The target is the probable autolysin SsaALP from Staphylococcus aureus: STQHTVQSGESLWSIAQKYNTSVESIKQNNQLDNNLVFPGQVISVGGSDAQNTSNTSPQAGSASSHTVQAGESLNIIASRYGVSVDQLMAANNLRGYLIMPNQTLQIPNGGSGGTTPTATTGSNGNASSFNHQNLYTAGQCTWYVFDRRAQAGSPISTYWSDAKYWAGNAANDGYQVNNTPSVGSIMQSTPGPYGHVAYVERVNGDGSILISEMNYTYGPYNMNYRTIPASEVSSYAFIH

The starting design is a 63-residue minibinder: DEEEEKMKGLDRQMENLKEIIEELGDEDEEEIQEFKNNFYNTNKDLGFPESEIERLLREYLGQ

Backbone model:
Amino acid sequence: STQHTVQSGESLWSIAQKYNTSVESIKQNNQLDNNLVFPGQVISVGGSDAQNTSNTSPQAGSASSHTVQAGESLNIIASRYGVSVDQLMAANNLRGYLIMPNQTLQIPNGGSGGTTPTATTGSNGNASSFNHQNLYTAGQCTWYVFDRRAQAGSPISTYWSDAKYWAGNAANDGYQVNNTPSVGSIMQSTPGPYGHVAYVERVNGDGSILISEMNYTYGPYNMNYRTIPASEVSSYAFIH
Amino acid sequence: DEEEEKMKGLDRQMENLKEIIEELGDEDEEEIQEFKNNFYNTNKDLGFPESEIERLLREYLGQ
Repeated sequence: STQHTVQSGESLWSIAQKYNTSVESIKQNNQLDNNLVFPGQVISVGGSDAQNTSNTSPQAGSASSHTVQAGESLNIIASRYGVSVDQLMAANNLRGYLIMPNQTLQIPNGGSGGTTPTATTGSNGNASSFNHQNLYTAGQCTWYVFDRRAQAGSPISTYWSDAKYWAGNAANDGYQVNNTPSVGSIMQSTPGPYGHVAYVERVNGDGSILISEMNYTYGPYNMNYRTIPASEVSSYAFIH
Repeated sequence: DEEEEKMKGLDRQMENLKEIIEELGDEDEEEIQEFKNNFYNTNKDLGFPESEIERLLREYLGQ
């Protein structure tokens, strides 16, 4: 089997794309209970160990549509229907990863993921191309989240502009964006004219999350921690 | 006056951090250390004096 060391900014979805396999196959090969991976983690991607079941009659193989439910992400939907996120996005002409409840998505035919770009492209190596200086305004939420991601070894672009644009700009730079939090992901919300971003410090067992942020409770330059109730989590975008 | 207000901002941040650590419990020392590191590194990166950041960590959290 082939082993892959997780790089900063990668997800099971991006790794599955790289190795032309599925998130479910990777999870089975590594006995993973969820979709979380961490930089430095070594996972088996199982090229020669891959199941020869792509020709079995999957029920999701027929072309159909899917109405987005609350709490669903492109990653969840793609995994459910055995397609790649890239295939799902292409079938729906999506330019970003954010989807809304009651949105209708066309499900393309096929049981395998899309083609993965070569390992030398930015899709797997984005961390090195985003070793930017922090040009966000000091004291603002964007400055804080950039700094916090860099501290965690998962750097992001300094060119994503106001917080309200981050989900779209991150998706354009190849980051996974969905409505499911993970530790280290960025919670984006759209209140006010500029929006807001925060860093997910912990995902609790009840589905609530602990975030850290700046310029929310106490004004510029003041970081704080806040618990987001589970009932509100699916209404936010998360940039991985 | 502005320096005093900036220092009061650090105190407010520390009180929030202390409350969160107490709410999370103390079974995960590694996570608590990450929160302390985040406070330290973030405020150092903003230009606050390291000695004041360290003092607050000791006073509020018993470093």

All structures and binding outcomes described here are computed predictions, not measurements.

The first candidate makes the swap D11E in the binder's first helix, where D11 has no lasting contact with the target. Predicted binding is essentially unchanged. The glutamate finds no steady partner either, so the starting design remains the template, the running best on which each candidate is built and judged.

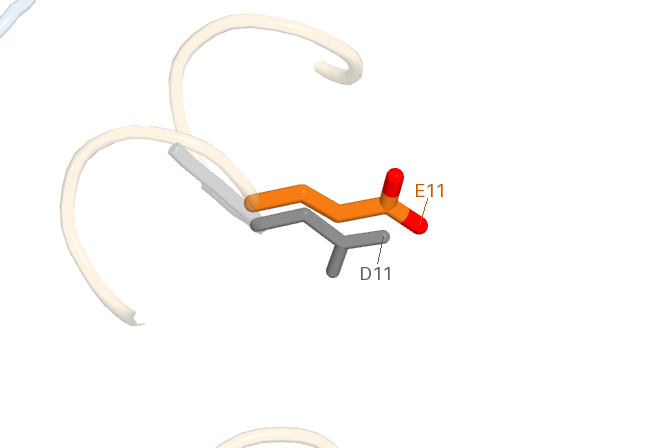
D11E, with the old side chain gray and the new one orange; target residues, blue in close-ups, are too distant to appear here. Dashes in these pictures mark polar contacts in a single prediction; the text goes by what most predictions agree on, which may be fewer bonds.

F35V, in the second helix, replaces a ring that rests against target E201, L210 and Y225. This is probably a predicted loss. The binder can no longer be placed reliably, perhaps because valine is too short to fill that space.

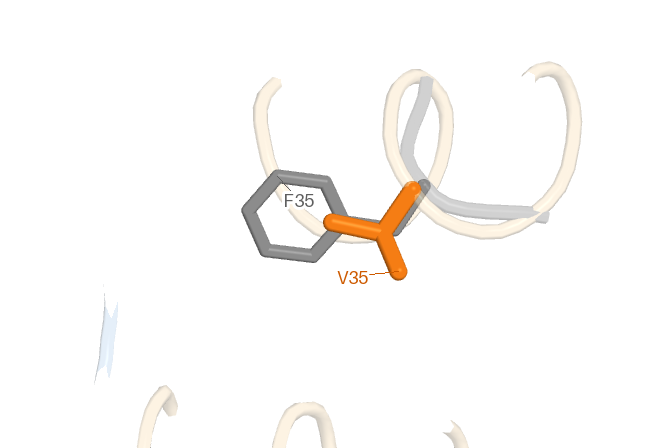
F35V, with no target residue near enough to show.

I20F+N38D+N41Q alters I20, which lies against target L210 and Y225; N38, which hydrogen-bonds to target Y144 and Y225 and touches R148; and N41, which grazes target Q151. The candidate ranks far lower. With no dependable bound structure, contacts cannot tell us which swap is responsible.

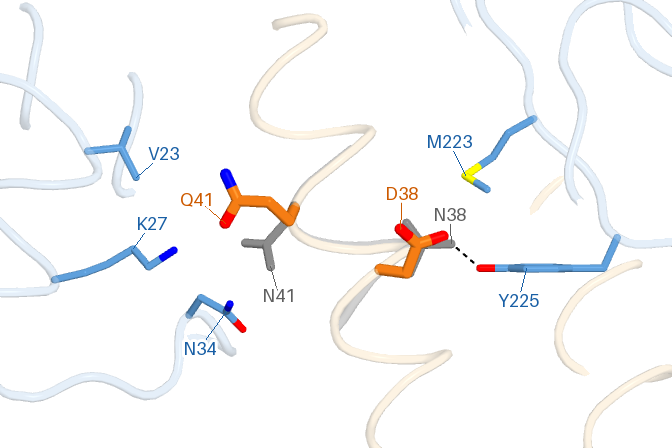
N38D and N41Q, shown with target V23, K27, N34, M223 and Y225.

N41T changes only the residue grazing target Q151. It ranks about level with the template and is not kept. Threonine sits more fully against Q151, but the binder shifts, gaining some contacts and losing others, which may cancel out.

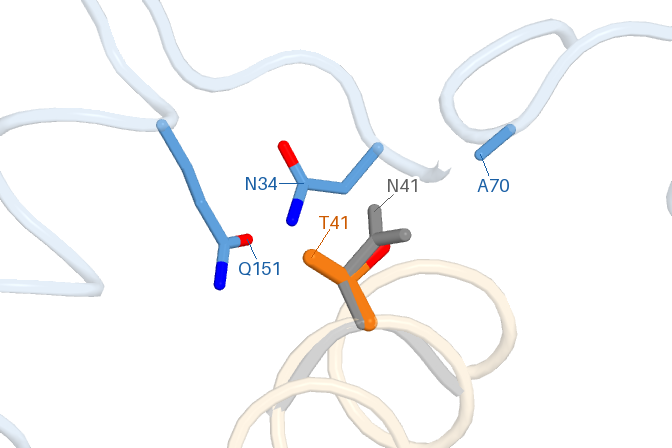
N41T with target N34, A70 and Q151.

In G9T+I20M+E31Y, the old G9 brushes target N222, I20 meets target L210 and Y225, and E31 forms a salt bridge with target R202. The predicted loss is large. No reliable placement emerges; removing the charge that pairs with R202 is one plausible cause, but it is not tested alone.

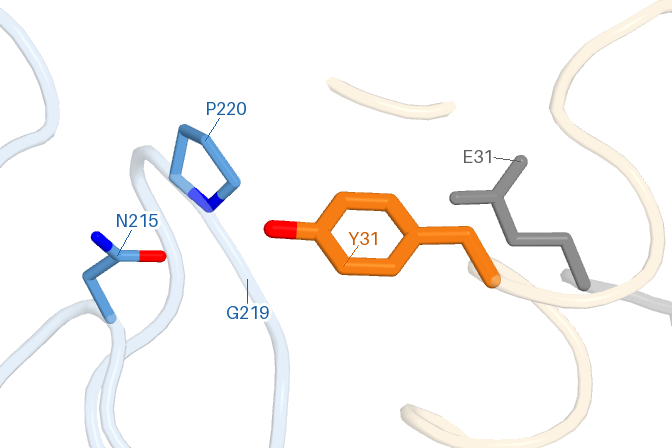
E31Y, shown with target N215, G219 and P220.

K36A+N37D+D45K lies in the second helix. K36 and N37 have no steady target partners, while D45 rests on target W143 and D147, close to the latter's negative charge. The result is a predicted gain, and this candidate becomes the template. The binder shifts, and K45 keeps both neighbors while forming a salt bridge with D147. A36 only skims target L36, and D37 target G9 and E10. Turning repulsion into attraction is a likely benefit, although the gain belongs to the three swaps together.

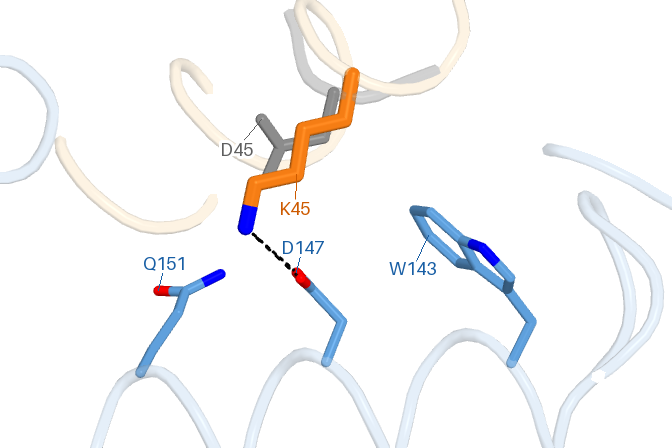
D45K with target W143, D147 and Q151.

N43M replaces an asparagine in faint contact with target Y221. It gives a poorer predicted binder. Methionine settles against target M223, and the binder moves, adding contacts along its first helix. These additions do not explain the loss.

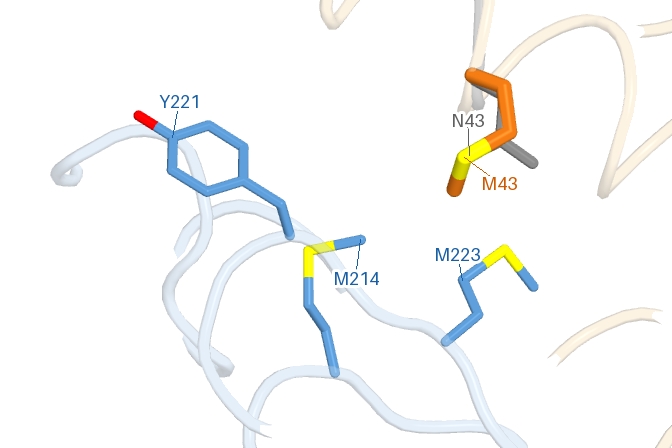
N43M with target M214, Y221 and M223.

K45L exchanges the lysine that lies on target W143 and pairs with D147. The candidate probably ranks lower. Leucine touches both and reaches target Y97, but cannot form a salt bridge, suggesting that positive charge here offers something that nonpolar contact alone does not.

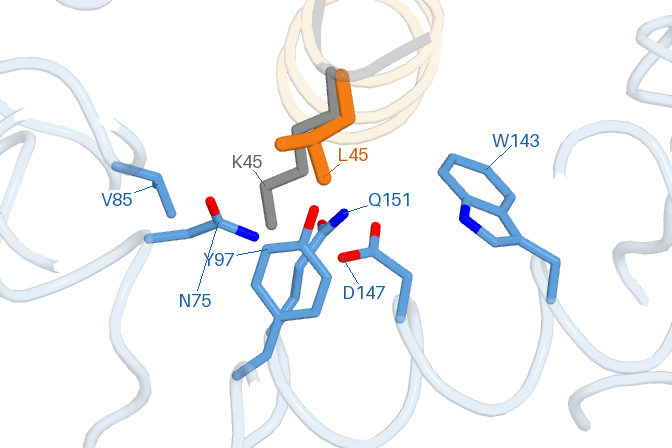
K45L with target residues including Y97, W143 and D147.

L24Q+N38E+N41S changes the loop residue L24, which leans on target R202; N38, hydrogen-bonded to target Y144 and Y225; and N41, which just reaches target S8 and Q151. A large predicted loss follows. Q24 and S41 hydrogen-bond to target R202 and Q151, respectively. E38 pairs with target R148, but loses the tyrosine hydrogen bonds and approaches the like charge of target D147. Binder E34 also loses its salt bridge to R148, so the new pairing may merely replace an existing one. No single swap can be blamed.

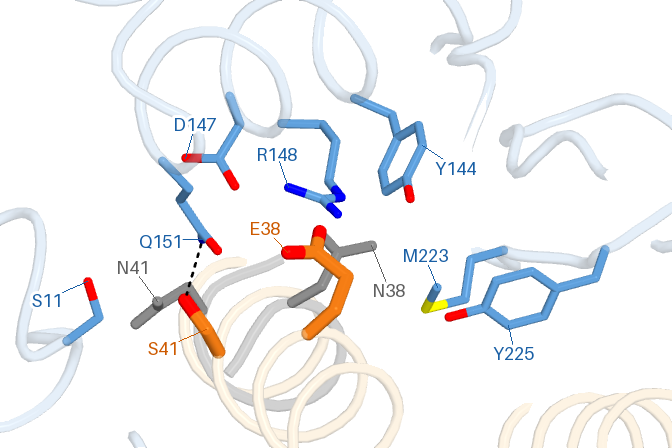
N38E and N41S with target residues including Y144, D147, R148 and Q151.

I20W puts a large ring where isoleucine meets target L210 and Y225. This candidate ranks lower. Tryptophan keeps those neighbors, extends to target R226 and T227, and hydrogen-bonds to the Y225 backbone. However, the binder shifts, parting its L24 from target R202 and breaking its E34 salt bridge to target R148. The extra bulk seems to cost more elsewhere than it earns locally.

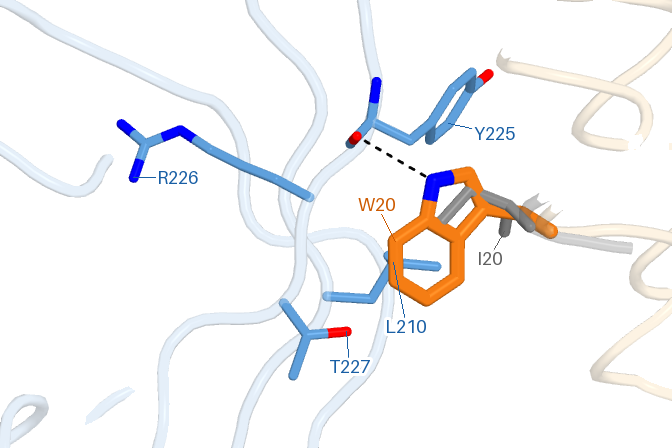
I20W with target L210, Y225, R226 and T227.

R12N+I20L+N38D involves R12, lying on target Y218; I20, on target L210 and Y225; and N38, bonded to target Y144 and Y225. Predicted binding weakens. N12 and L20 retain their predecessors' partners. D38 keeps the Y144 hydrogen bond and pairs with target R148, but loses the Y225 bond and sits near the negative target E201. An acid at binder position 38 again looks suspect, though other swaps accompany it.

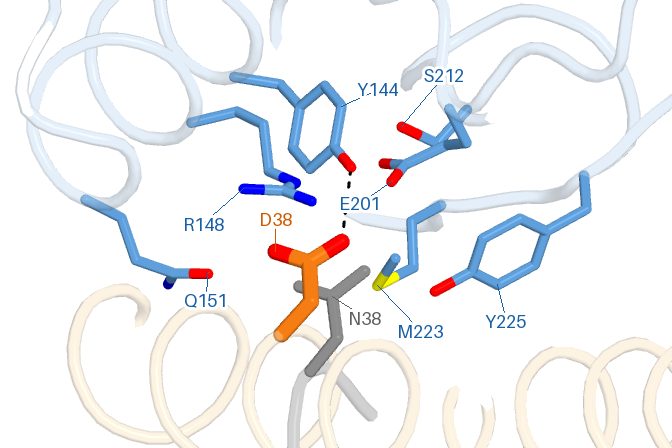
N38D with target residues including Y144, R148, E201 and Y225.

L10A trims a first-helix leucine that hardly reaches target N222. The outcome is a predicted loss. Alanine makes the same marginal contact, so the interface offers little explanation; leucine may help support the binder's own fold.

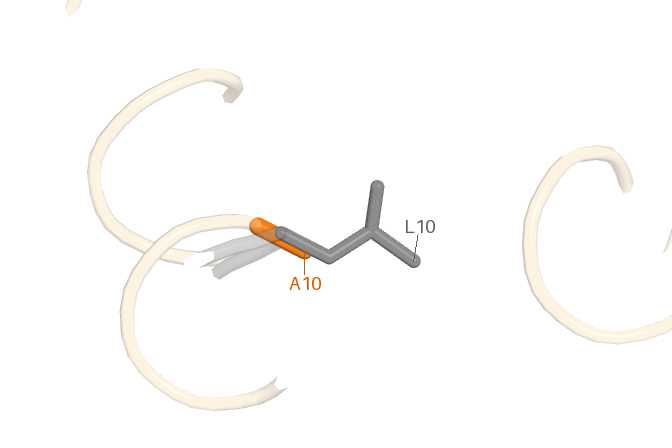
L10A, with no target residue within drawing distance.

Q33W replaces a second-helix glutamine resting on target S11. The candidate is a poorer predicted binder. Tryptophan spreads across target G9, E10, L36, F38 and P39, while the binder moves and its L24 leaves target R202. Accommodating the ring may disturb the fit elsewhere.

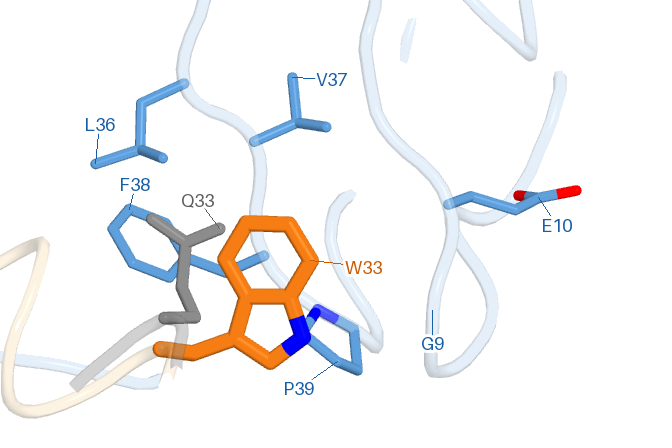
Q33W with target residues including G9, E10, L36, F38 and P39.

R12M+N16I+E54L changes R12, on target Y218; N16, which touches target N224 and hydrogen-bonds to the Y225 backbone; and third-helix E54, which grazes target F38. It ranks far below the template. M12 stays on Y218, I16 meets Y218 and Y225, and L54 reaches target P39. Isoleucine's side chain cannot make the backbone hydrogen bond, and binder N38 loses its own bond to Y225. Those losses plausibly contribute, though the swaps are not separated.

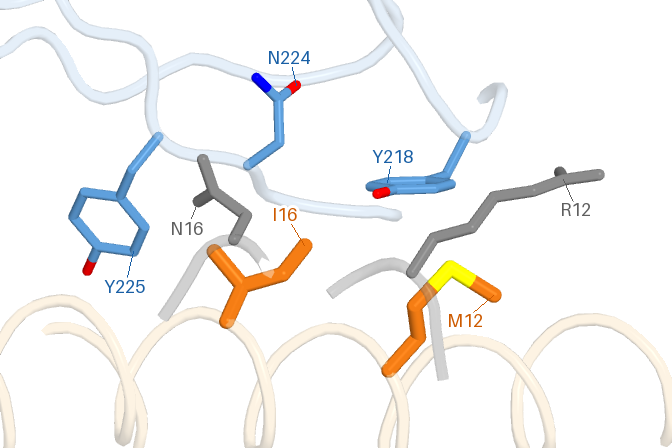
N16I and R12M with target Y218, N224 and Y225.

In E29Y+F35A+L46E, the old E29 touches target N35, F35 covers target L210 and Y225, and L46 nestles among target W143, M214 and Y221. Predicted binding falls sharply, and no trustworthy bound arrangement remains. Shrinking one hydrophobic contact and putting a charge into another could each be costly.

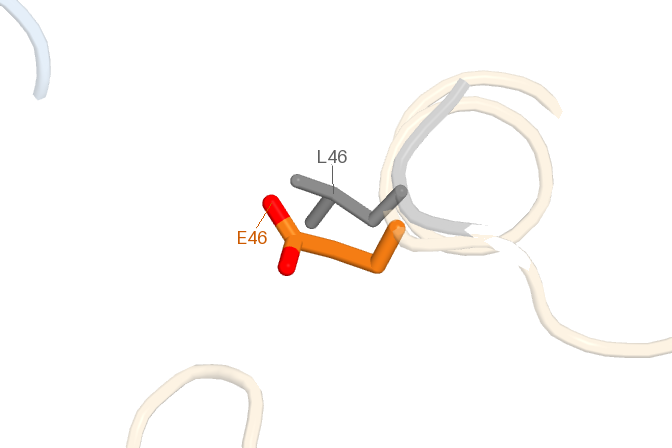
L46E, with no target residue close enough to display.

F35L substitutes leucine for the ring on target L210 and Y225. It brings a slight predicted gain and becomes the template. L35 holds both contacts, adds target E201, and hydrogen-bonds through its backbone to Y225. As the binder shifts, its D28 pairs with target R202 and its E34 loses the bridge to target R148. Leucine may allow a snugger fit than phenylalanine while keeping the reach that valine and alanine lack.

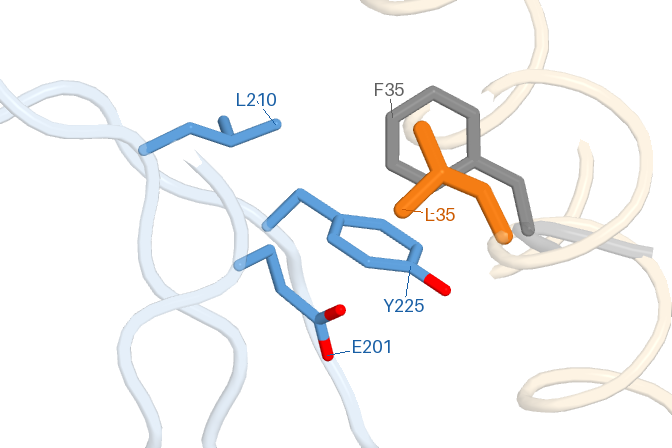
F35L with target E201, L210 and Y225.

I20V shortens the isoleucine on target L210 and Y225 by one carbon. The ranking hardly moves, and the template keeps I20. Valine reaches the same partners, suggesting that this spot tolerates a small trim better than tryptophan's bulk.

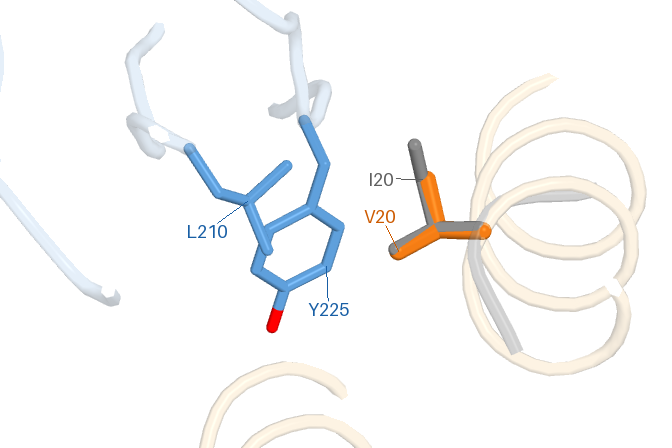
I20V with target L210 and Y225.

L24M changes the loop leucine that leans on target R202. The candidate ranks slightly higher and is kept. The binder shifts and methionine only brushes R202, so the contacts leave the gain unexplained.

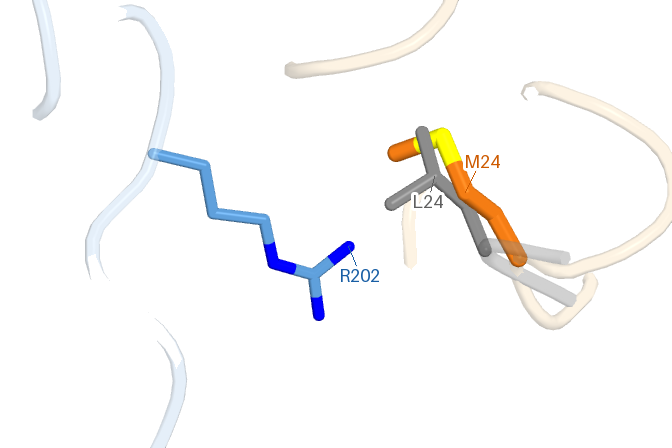
L24M with target R202.

The best design overall carries L24M+F35L+K36A+N37D+D45K. It is a far better predicted binder than the start, and its interface is modelled with confidence.

Its sequence is: DEEEEKMKGLDRQMENLKEIIEEMGDEDEEEIQELADNFYNTNKKLGFPESEIERLLREYLGQ

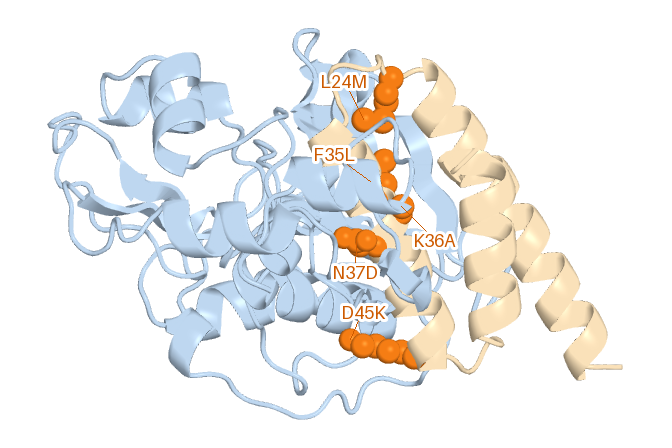
The final complex, with the target pale blue, the binder pale orange and side chains that differ from the start as orange spheres.

The predictions favor a binder whose first two helices cover the target's nonpolar patches with moderately sized side chains. Binder L17, I20 and L35 gather around target Y225, with I20 and L35 also on L210. Isoleucine or valine suits position 20, and leucine does best of those tried at 35. Binder F39 and T42 rest on target M223, and binder L46 lies among target W143, M214 and Y221.

Around these, the predictions favor neutral hydrogen-bonding groups: binder Q13 for target N222, N16 for the target Y225 backbone, and N38 for target Y144 and Y225. Charges are best complementary, with binder K45 facing target D147, D28 and E31 facing target R202, and E34, paired again in the final model, facing target R148. Binder R12 lies on target Y218, and methionine is slightly preferred at binder position 24.

In the binder, the predictions disfavor tryptophan at 20 or 33, methionine at 43, alanine at 10, and probably valine at 35 or leucine at 45. Acids at 38 or 46 and the removal of N16 or E31 also look unfavorable, although that evidence comes only from combined swaps.